# A helical minibinder against an N-6 DNA methylase

The starting design was a 66-residue minibinder with two helices, set against an N-6 DNA methylase, or possibly one domain of it.

Target sequence: MSYQDFYQCADRPITQHSEFESYLKELLFKKSEREDFYRRLLAKNHDVSCDTFKDYFEQYAAERKSNKQDYTPNAVAELLSILTNGEMSEPNGYTAYDPTAGTGSLIIKKWYSDMMQETIFSYAPHRYFYLCEELADNAIPYLLHNLALRGMNAIVIHGNTLEREAKQIYFIQNSKDDCMCFSDINVMPHSEDIAKEFNIQNWLEPEIKHIESGLVIGKHTLPMQRQPLIINTEYKEQPQKEIKPHEGAKLEDVATIERVKKKTKFTARGQ

Starting binder: MTKEEWEEEYEEFREDFEEALEELEERDERGELTEEEFERLLRLLKEVGIEIQTPFRVERNYIMGF

Structure prediction before any mutation:
């Protein structure tokens, strides 16, 4: 997507990067407008397999700060995902952990790979829970939008846990447990329990008060059931059999695979 | 598109996808595919499934108010 394509997805006139960046930050806390923006984005670009904002972010971060280009290209990120092959850390029951998430390129590749172990009809968001840390202020809005747009479940620590510091901790939750839905964006309270859970000694900003859904974390994501971070009251063993495939394939399905390959040029990623 | 039209088209997509998957598995069981061919076709089918679902996500959220 070009920068014009991104600006056309806004619900107001945008002509400059600073206006678009302000728009994205504003949308973090405006669920209805945010989800309309995601629908317009996905109508222009159906590809969820890679970081939606990476090229835009790299272009404008380089223009704003310096001539230094120090970002991992999508091809390198894809290769690293393949080489790690689910070797990302799984601390405390998280599906994967990225301590330097940036705009989310690697965690998105991991998520897509996780979904590809299933089918779109057998996949359920509650089975996967990701953990991201990112220090850079300017990357956080893009990271959060990337995760919510994909209907993922994740914790995003805006901070540096090696220094035991955070500005905010975000809880991205698909509260409907529906791959067809976008995630909610919640900001975790700066309580003692949250600080202990994420090893935070100092909060670098005042708490942002924003909740879009009940704080629900899947049973498999923490060793302790129903703690404050796990406010899920009724989150049991996941109903993994909610995916109900229909009747068996028709005799023409081999020809359907070949037709689907041809349709990919017309309806989806375009190759 | 109406809610009923969306539901009908999505169900047709589901049926076509499941039929393609079953046929691919049957061809593999009959020995008509190498392991590499099966994995490649299975990956392609899954990738295309995700791509086709995306327009349905866009329309569903609009029609159903998500």
């Amino acid at each position: 997507m070009s920068y014009q394509d991104f600006y056309q997805c806004a619900d107001r006139p945008i002509t400059q990067h600073s206006e678009f960046e302000s728009y994205l930050k504003e949308l973090l806390f405006k669920k209805s407008e945010r989800e309309d923006f995601y629908r317009r984005l996905l109508a222009k670009n159906h590809d969820v397999s890679c970081d939606t904002f990476k090229d835009y972010f790299e272009q404008y971060a380089a223009e704003r700060k310096s001539n230094k280009q120090d970002y991992t290209p999508n091809a390198v990120a894809e290769l690293l995902s393949i080489l790690t092959n689910g070797e990302m850390s799984e601390p405390n029951g998280y599906t994967a952990y990225d301590p330097t998430a940036g705009t989310g390129s690697l965690i998105i590749k991991k998520w897509y790979s996780d979904m590809m172990q299933e089918t779109i009809f057998s996949y359920a968001p509650h089975r996967y829970f990701y953990l991201c840390e990112e220090l850079a202020d300017n990357a956080i809005p893009y990271l959060l939008h990337n995760l919510a747009l994909r209907g993922m479940n994740a914790i995003v620590i805006h901070g540096n846990t090696l220094e035991r510091e955070a500005k905010q901790i975000y809880f991205i939750q698909n509260s409907k447990d529906d791959c067809m839905c976008f995630s909610d964006i919640n900001v975790m309270p700066h309580s003692e329990d949250i600080a202990k859970e994420f090893n935070i000694q100092n909060w670098l900003e005042p708490e942002i008060k924003h909740i879009e859904s009940g704080l629900v974390i899947g049973k498999h994501t923490l060793p302790m059931q129903r703690q404050p971070l796990i406010i899920n009251t009724e989150y049991k063993e996941q109903p993994q059999k909610e995916i109900k495939p229909h009747e068996g394939a028709k005799l023409e399905d081999v020809a359907t695979i070949e037709r689907v390959k041809k349709k990919t040029k017309f309806t989806a990623r375009g190759q | 598109m109406t809610k009923e039209e969306w539901e009908e088209e999505y169900e047709e997509f589901r049926e076509d996808f499941e039929e393609a998957l079953e046929e691919l598995e049957e061809r593999d069981e009959r020995g008509e595919l190498t392991e590499e061919e099966f994995e490649r076709l299975l990956r392609l089918l899954k990738e295309v499934g995700i791509e086709i679902q995306t327009p349905f996500r866009v329309e569903r959220n609009y029609i159903m108010g998500f």

The binder's first helix laid Trp6, Tyr10, Phe13 and Phe17 across a largely hydrophobic target surface formed by Thr119, Ile120, Phe121 and Met180. Its second helix ran from target Met116 past His46 to Arg39, with binder Lys46, Thr54 and Arg57 hydrogen-bonding to the target's backbone. All structures and binding outcomes here were predicted by computation, and none came from experiment.

## 1. Phe17→Leu

Binder Phe17, in the first helix, rested on target Thr119 and Phe121. The variant ranked far lower than the starting design, which remained the current lead. No reliable binding pose emerged. Leucine is hydrophobic too, so the site probably needed the size or flat face of the ring.

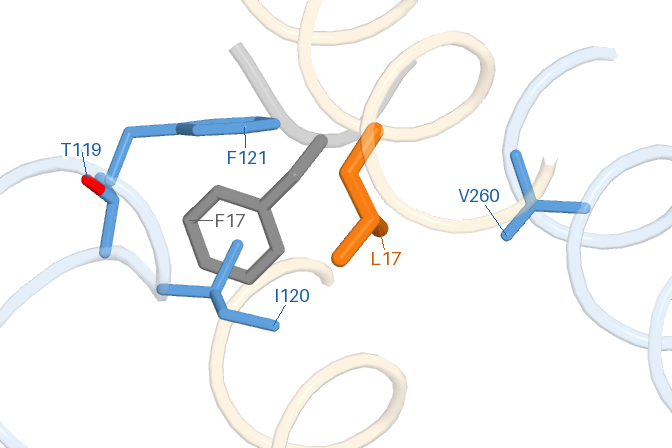
Phe17→Leu is shown beside target Thr119, Ile120 and Phe121, with the old side chain gray, the new one orange and target residues blue. Here and below, any dashes link polar atoms that lie close in one sampled model; the discussion ignores those that don't recur across predictions.

## 2. Leu44→Gln

Leu44, in the binder's second helix, had no lasting contact with the target. The predicted effect was negative, and the mutation was set aside. Gln44 reached target Ile257, but the binder shifted, separating its Thr54 from target Leu42 and moving an Arg57 hydrogen bond from target Cys179 to Met180. The new contacts apparently did not repay those lost.

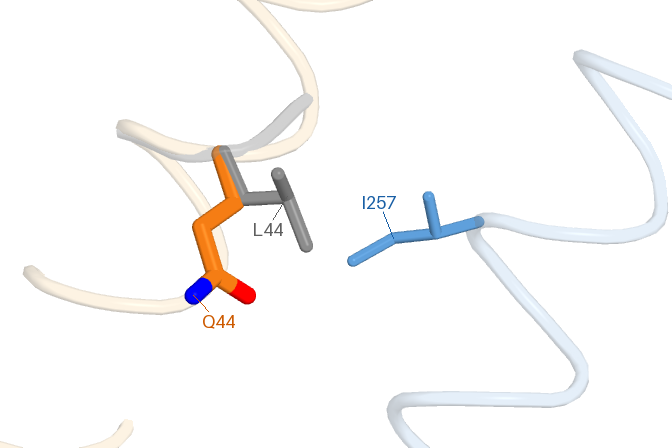
Leu44→Gln is shown near target Ile257, with the old binder overlaid on the new pose.

## 3. Glu18→Leu/Leu44→Gln/Arg60→Tyr

Binder Glu18 grazed target His246 and Ala249, Leu44 made no regular contact, and Arg60 formed a salt bridge with target Asp178 while lying against Met180. This variant ranked higher and became the current lead.

Tyr60 hydrogen-bonded to Asp178 and stayed against Met180, a pairing suited to a ring tipped with a hydroxyl. Gln44 met target Ile257, Leu18 found no consistent partner, and a shift in pose paired binder Asp28 with target Lys241. Since Gln44 alone had been unfavorable, the gain probably required one or both of the other mutations.

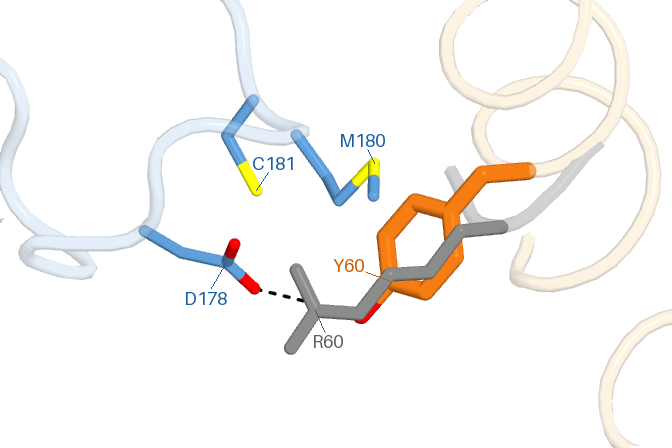
Arg60→Tyr is shown with target Asp178, Met180 and Cys181.

## 4. Asn61→Glu

Near the end of the second helix, binder Asn61 touched target Arg39 and Phe182 and hydrogen-bonded to the Met180 backbone. The predicted effect was positive, and Glu61 joined the current lead. It formed a salt bridge with Arg39, lay against target Cys181 and hydrogen-bonded to the Phe182 backbone. Attraction to the arginine likely outweighed repulsion from nearby target Glu35.

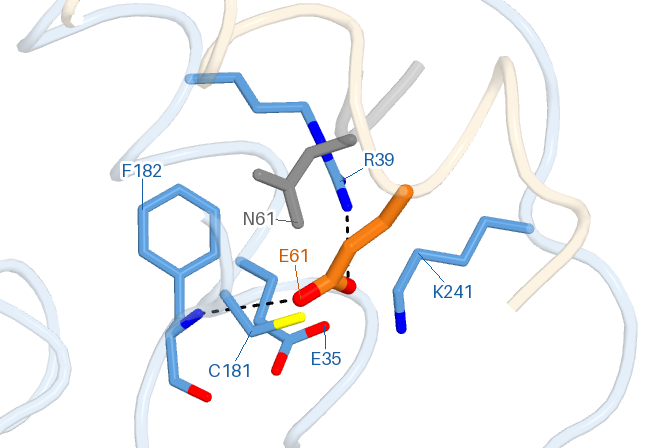
Asn61→Glu is shown among target Glu35, Arg39, Cys181 and Phe182, with the old binder overlaid on the new pose.

## 5. Arg27→Gly/Leu45→Ala/Lys46→Glu

Binder Arg27 and Leu45 had no stable target partners, whereas Lys46 hydrogen-bonded to the backbone of target Met116 and Glu118. The variant ranked far below the current lead and could not be placed with confidence. Glutamate cannot donate those hydrogen bonds, but glycine and alanine may also have loosened the binder's fold.

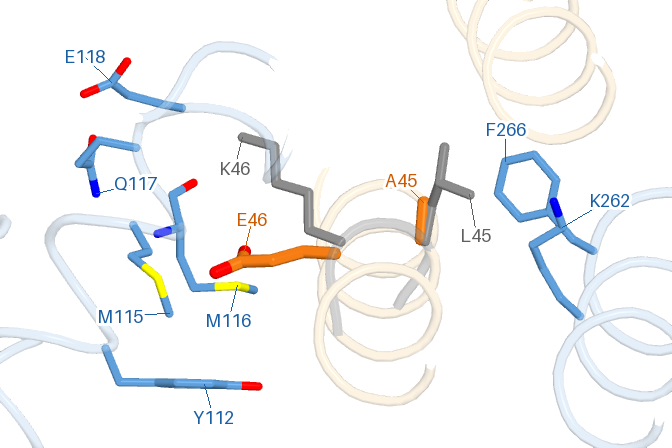
Lys46→Glu and Leu45→Ala are shown near target Met116 and Glu118, overlaid on the earlier pose.

## 6. Glu9→Lys/Tyr10→Val/Ile52→Asp

Of these binder residues, only Tyr10 consistently touched the target, at Phe121 and Met180. The predicted effect was strongly negative, and the current lead stood. No dependable pose was found. Losing the aromatic ring was a plausible cause, though neither charge change could be excluded.

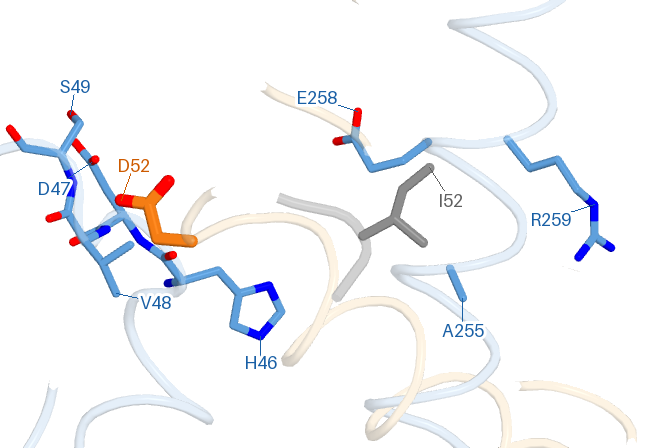
Ile52→Asp is shown near target His46, Asp47 and Val48, overlaid on the earlier pose.

## 7. Arg43→Lys/Leu45→Phe/Val58→Thr

Binder Arg43 leaned on target Met116, Leu45 had no regular partner, and Val58 sat against target Arg39 and Leu42. The combination ranked much lower and was dropped. Its placement was uncertain. Threonine may have been too polar beside Leu42, or phenylalanine too bulky for the fold, but the effects could not be separated.

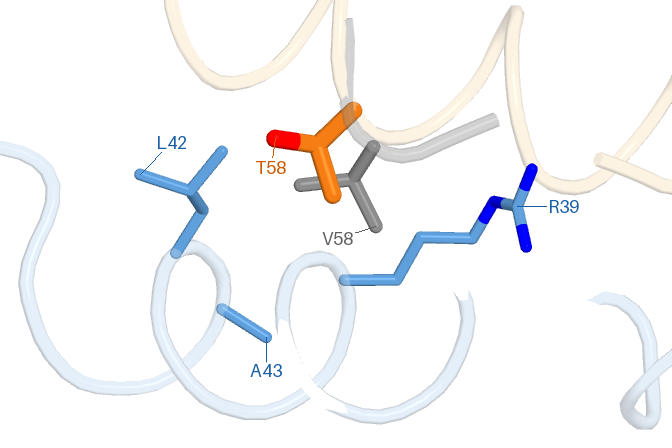
Val58→Thr is shown with target Arg39, Leu42 and Ala43, overlaid on the earlier pose.

## 8. Arg27→Gln

Arg27, in the binder's first helix, held no persistent target contact. The variant ranked about level with the current lead and was not adopted. In a shifted pose, Gln27 only brushed target Leu251, Glu252, Asp253 and Thr256, suggesting a peripheral position whose charge mattered little.

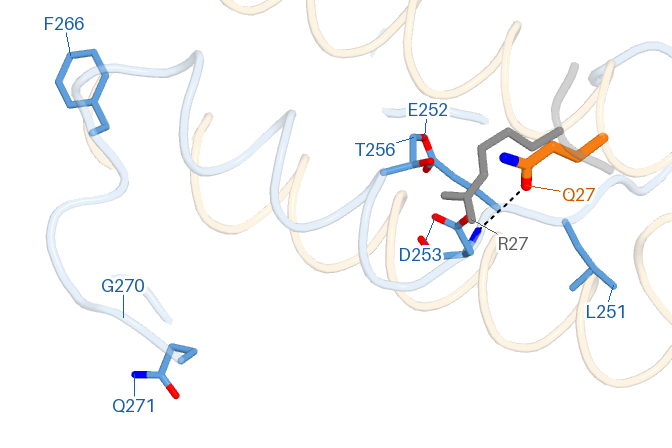
Arg27→Gln is shown near target Leu251, Glu252, Asp253 and Thr256.

## 9. Glu9→Asp/Phe66→Gln

Binder Glu9 lacked a consistent partner, while the terminal Phe66 lay against target Lys176 and Cys181. The pair ranked lower, leaving the current lead in place. Gln66 lost hold of the target, although the binder moved and gained salt bridges from Asp9 to target Arg269 and from Glu61 to Lys176. These may have been too exposed to make up for the ring's packing.

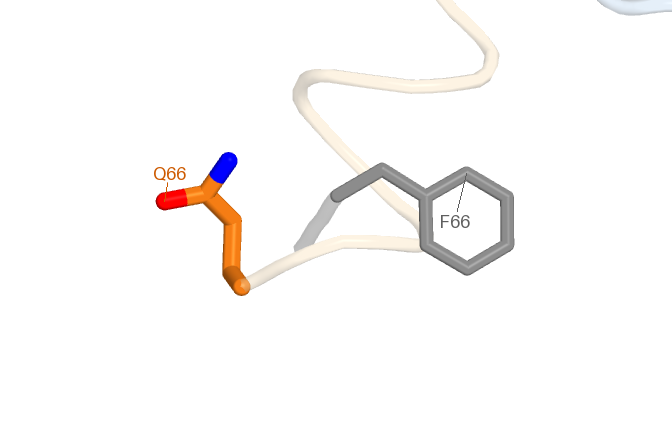
Phe66→Gln is shown with the old binder overlaid on the new pose and no target residue near enough to draw.

## 10. Arg43→Leu/Ile50→Val

Binder Arg43 touched target Met116, and Ile50 nestled among target Tyr112, Met115 and Ile120. The predicted effect was positive, so both mutations entered the current lead.

Each new side chain kept its predecessor's partners. As the pose adjusted, binder Glu9 met target Phe266 and Arg57 added a hydrogen bond to the Met180 backbone. Leucine may have suited the nonpolar methionine better, or the smaller valine may have eased the fit; neither was tested alone.

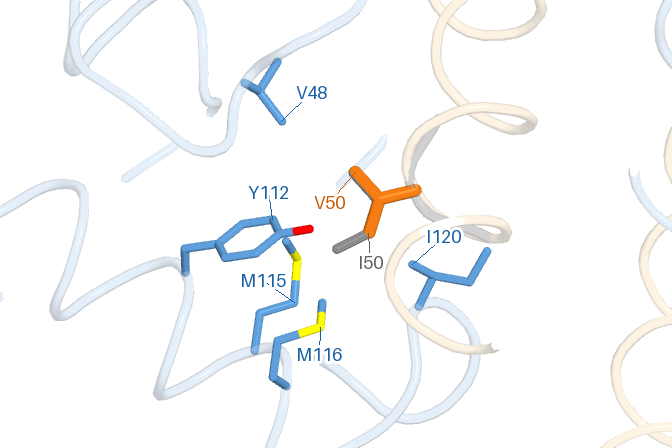
Ile50→Val is shown among target Tyr112, Met115 and Ile120, with the old binder overlaid on the new pose.

## 11. Glu37→Leu

Early in the second helix, binder Glu37 touched target His246 and Gly248 and hydrogen-bonded to the Gly248 backbone. This variant ranked far lower and was discarded. Leu37 touched target Ala249 instead, and the displaced binder lost Arg57's bonds to the Met180 and Cys181 backbone. The glutamate's hydrogen bond had probably helped align the whole helix.

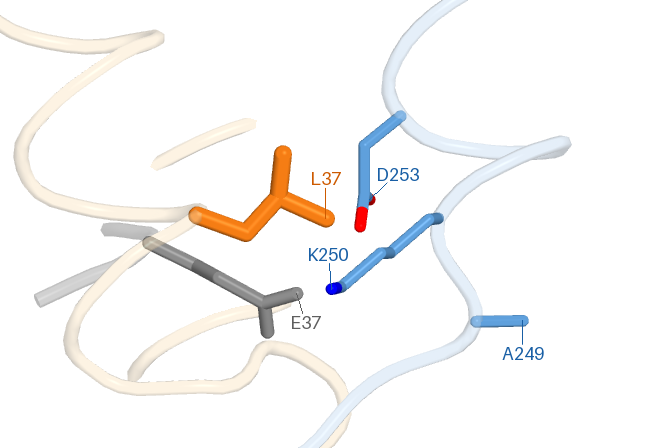
Glu37→Leu is shown near target Ala249, Lys250 and Asp253, with the old binder overlaid on the new pose.

## 12. Lys46→Thr

Binder Lys46 both packed against target Met116 and Glu118 and hydrogen-bonded to their backbone. The predicted effect was sharply negative, so lysine was retained. Thr46 still touched Met116 but made neither bond, and the shift pulled binder Phe17 off target Thr119. Threonine was presumably too short to reach the backbone carbonyls, consistent with the poor showing of the variant carrying Glu46.

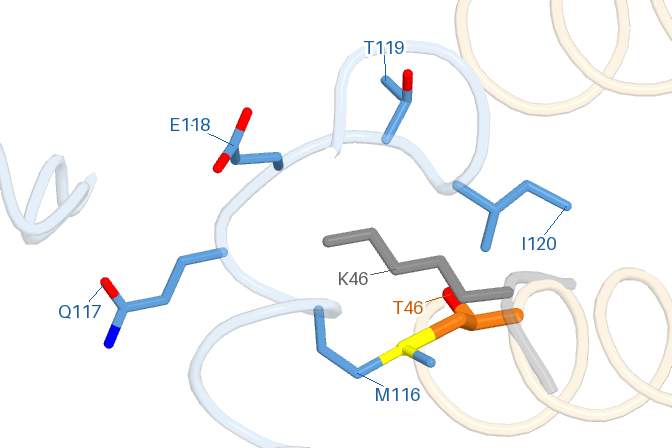
Lys46→Thr is shown beside target Met116, Gln117 and Glu118.

## 13. Leu24→Ile/Leu41→Val/Glu51→Ile

Binder Leu24 had no stable target contact, Leu41 skimmed target Ala249 and Ile257, and Glu51 skimmed target His46. The variant fell far below the current lead in rank and was not kept. No credible pose resulted, which such faint contacts did not explain. All the replacements were β-branched, a shape that tends to destabilize helices.

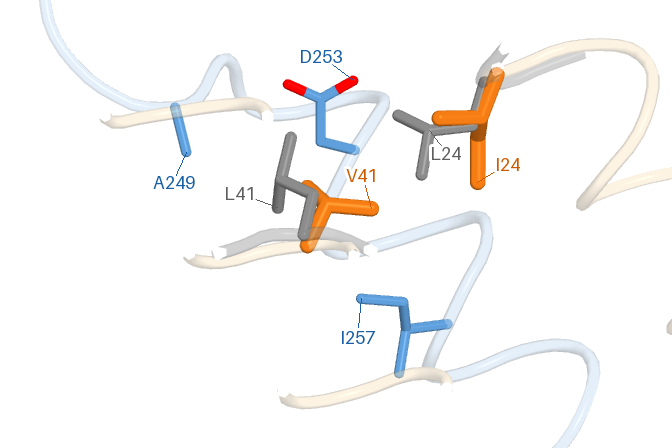
Leu41→Val and Leu24→Ile are shown near target Ala249, Asp253 and Ile257, overlaid on the earlier pose.

## 14. Leu18→Tyr/Tyr62→Pro

Binder Leu18 lightly touched target Phe121, and Tyr62 hydrogen-bonded to target Asp36 and Arg39. The predicted effect was roughly neutral, and the current lead was unchanged. Tyr18 settled on Phe121 and hydrogen-bonded to target Thr119. Pro62 touched Arg39 without tyrosine's hydrogen bonds, and binder Arg57 and Val58 also lost bonds. Gains on one helix may have offset losses on the other.

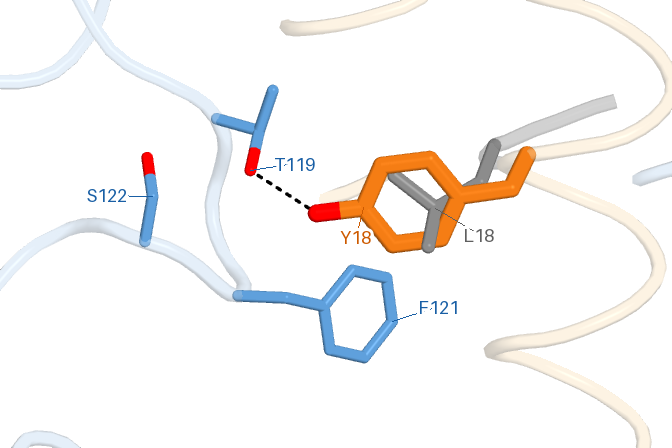
Leu18→Tyr is shown with target Thr119, Phe121 and Ser122.

## 15. Leu18→Tyr/Arg57→Ala/Tyr62→Pro

The previous pair was combined with a mutation of binder Arg57, which in the current lead hydrogen-bonded to the backbone of target Leu149, Cys179, Met180 and Cys181. The variant ranked far lower and went no further. It yielded no trustworthy pose. Because the pair alone had been neutral, the drop traced to Arg57→Ala in this background, probably because a methyl group could not replace the guanidinium's hydrogen bonds.

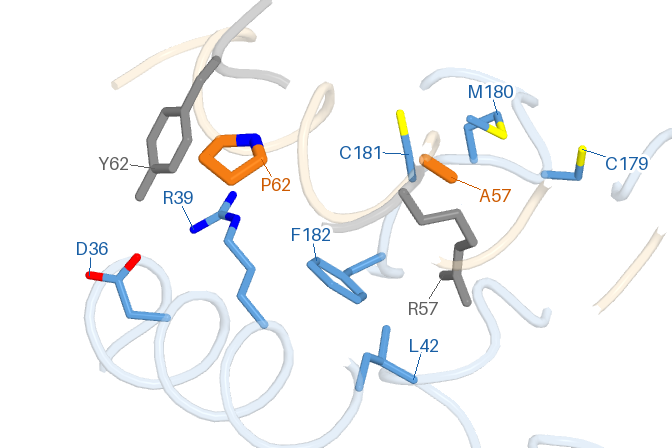
Arg57→Ala and Tyr62→Pro are shown near target Asp36, Arg39, Cys179 and Met180, overlaid on the earlier pose.

## 16. Leu41→Val/Glu51→Ile

These binder mutations were repeated without Leu24→Ile, again replacing residues that only grazed target Ala249, Ile257 and His46. The predicted effect was strongly negative, and the current lead held. No pose was convincing, so this pair sufficed for the loss. The contacts offered no explanation, though a disturbed second helix remained plausible.

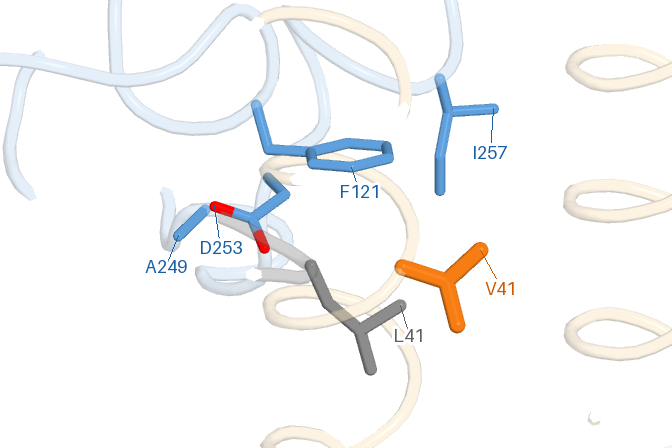
Leu41→Val is shown near target Ala249, Asp253 and Ile257, overlaid on the earlier pose.

## The final design and what the predictions favored

The best design was variant 10, carrying Glu18→Leu/Arg43→Leu/Leu44→Gln/Ile50→Val/Arg60→Tyr/Asn61→Glu. It ranked far higher than the start, with a confidently predicted interface.

Final binder: MTKEEWEEEYEEFREDFLEALEELEERDERGELTEEEFERLLLQLKEVGVEIQTPFRVEYEYIMGF

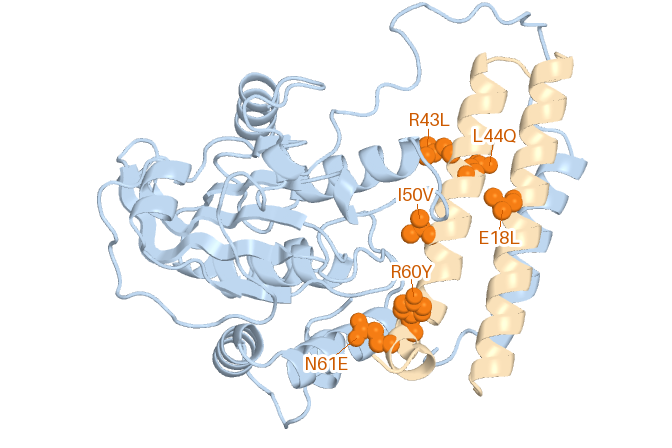
The final complex is shown with the target pale blue, the binder pale orange and side chains that differ from the start as orange spheres.

The predictions favored aromatic side chains over the target's Phe121 and Met180 surface, most clearly binder Phe17 and probably Tyr10. They also favored polar side chains able to reach the target's backbone: Lys46 at Met116 and Glu118, Arg57 at Leu149 and the loop around Met180, and Glu37 at Gly248. An acid at binder position 61 suited target Arg39. With less certainty, since the mutations came in groups, they favored nonpolar Leu43 and Val50 around target Met116 and Tyr112, Tyr60 beside target Asp178, and Phe66 against target Cys181.

The changes to avoid were shrinking the aromatic anchors, removing the side chains that bonded to backbone, and introducing β-branched residues at binder positions 41 and 51 together. New contacts at the margins did not improve predicted binding when the established ones were lost.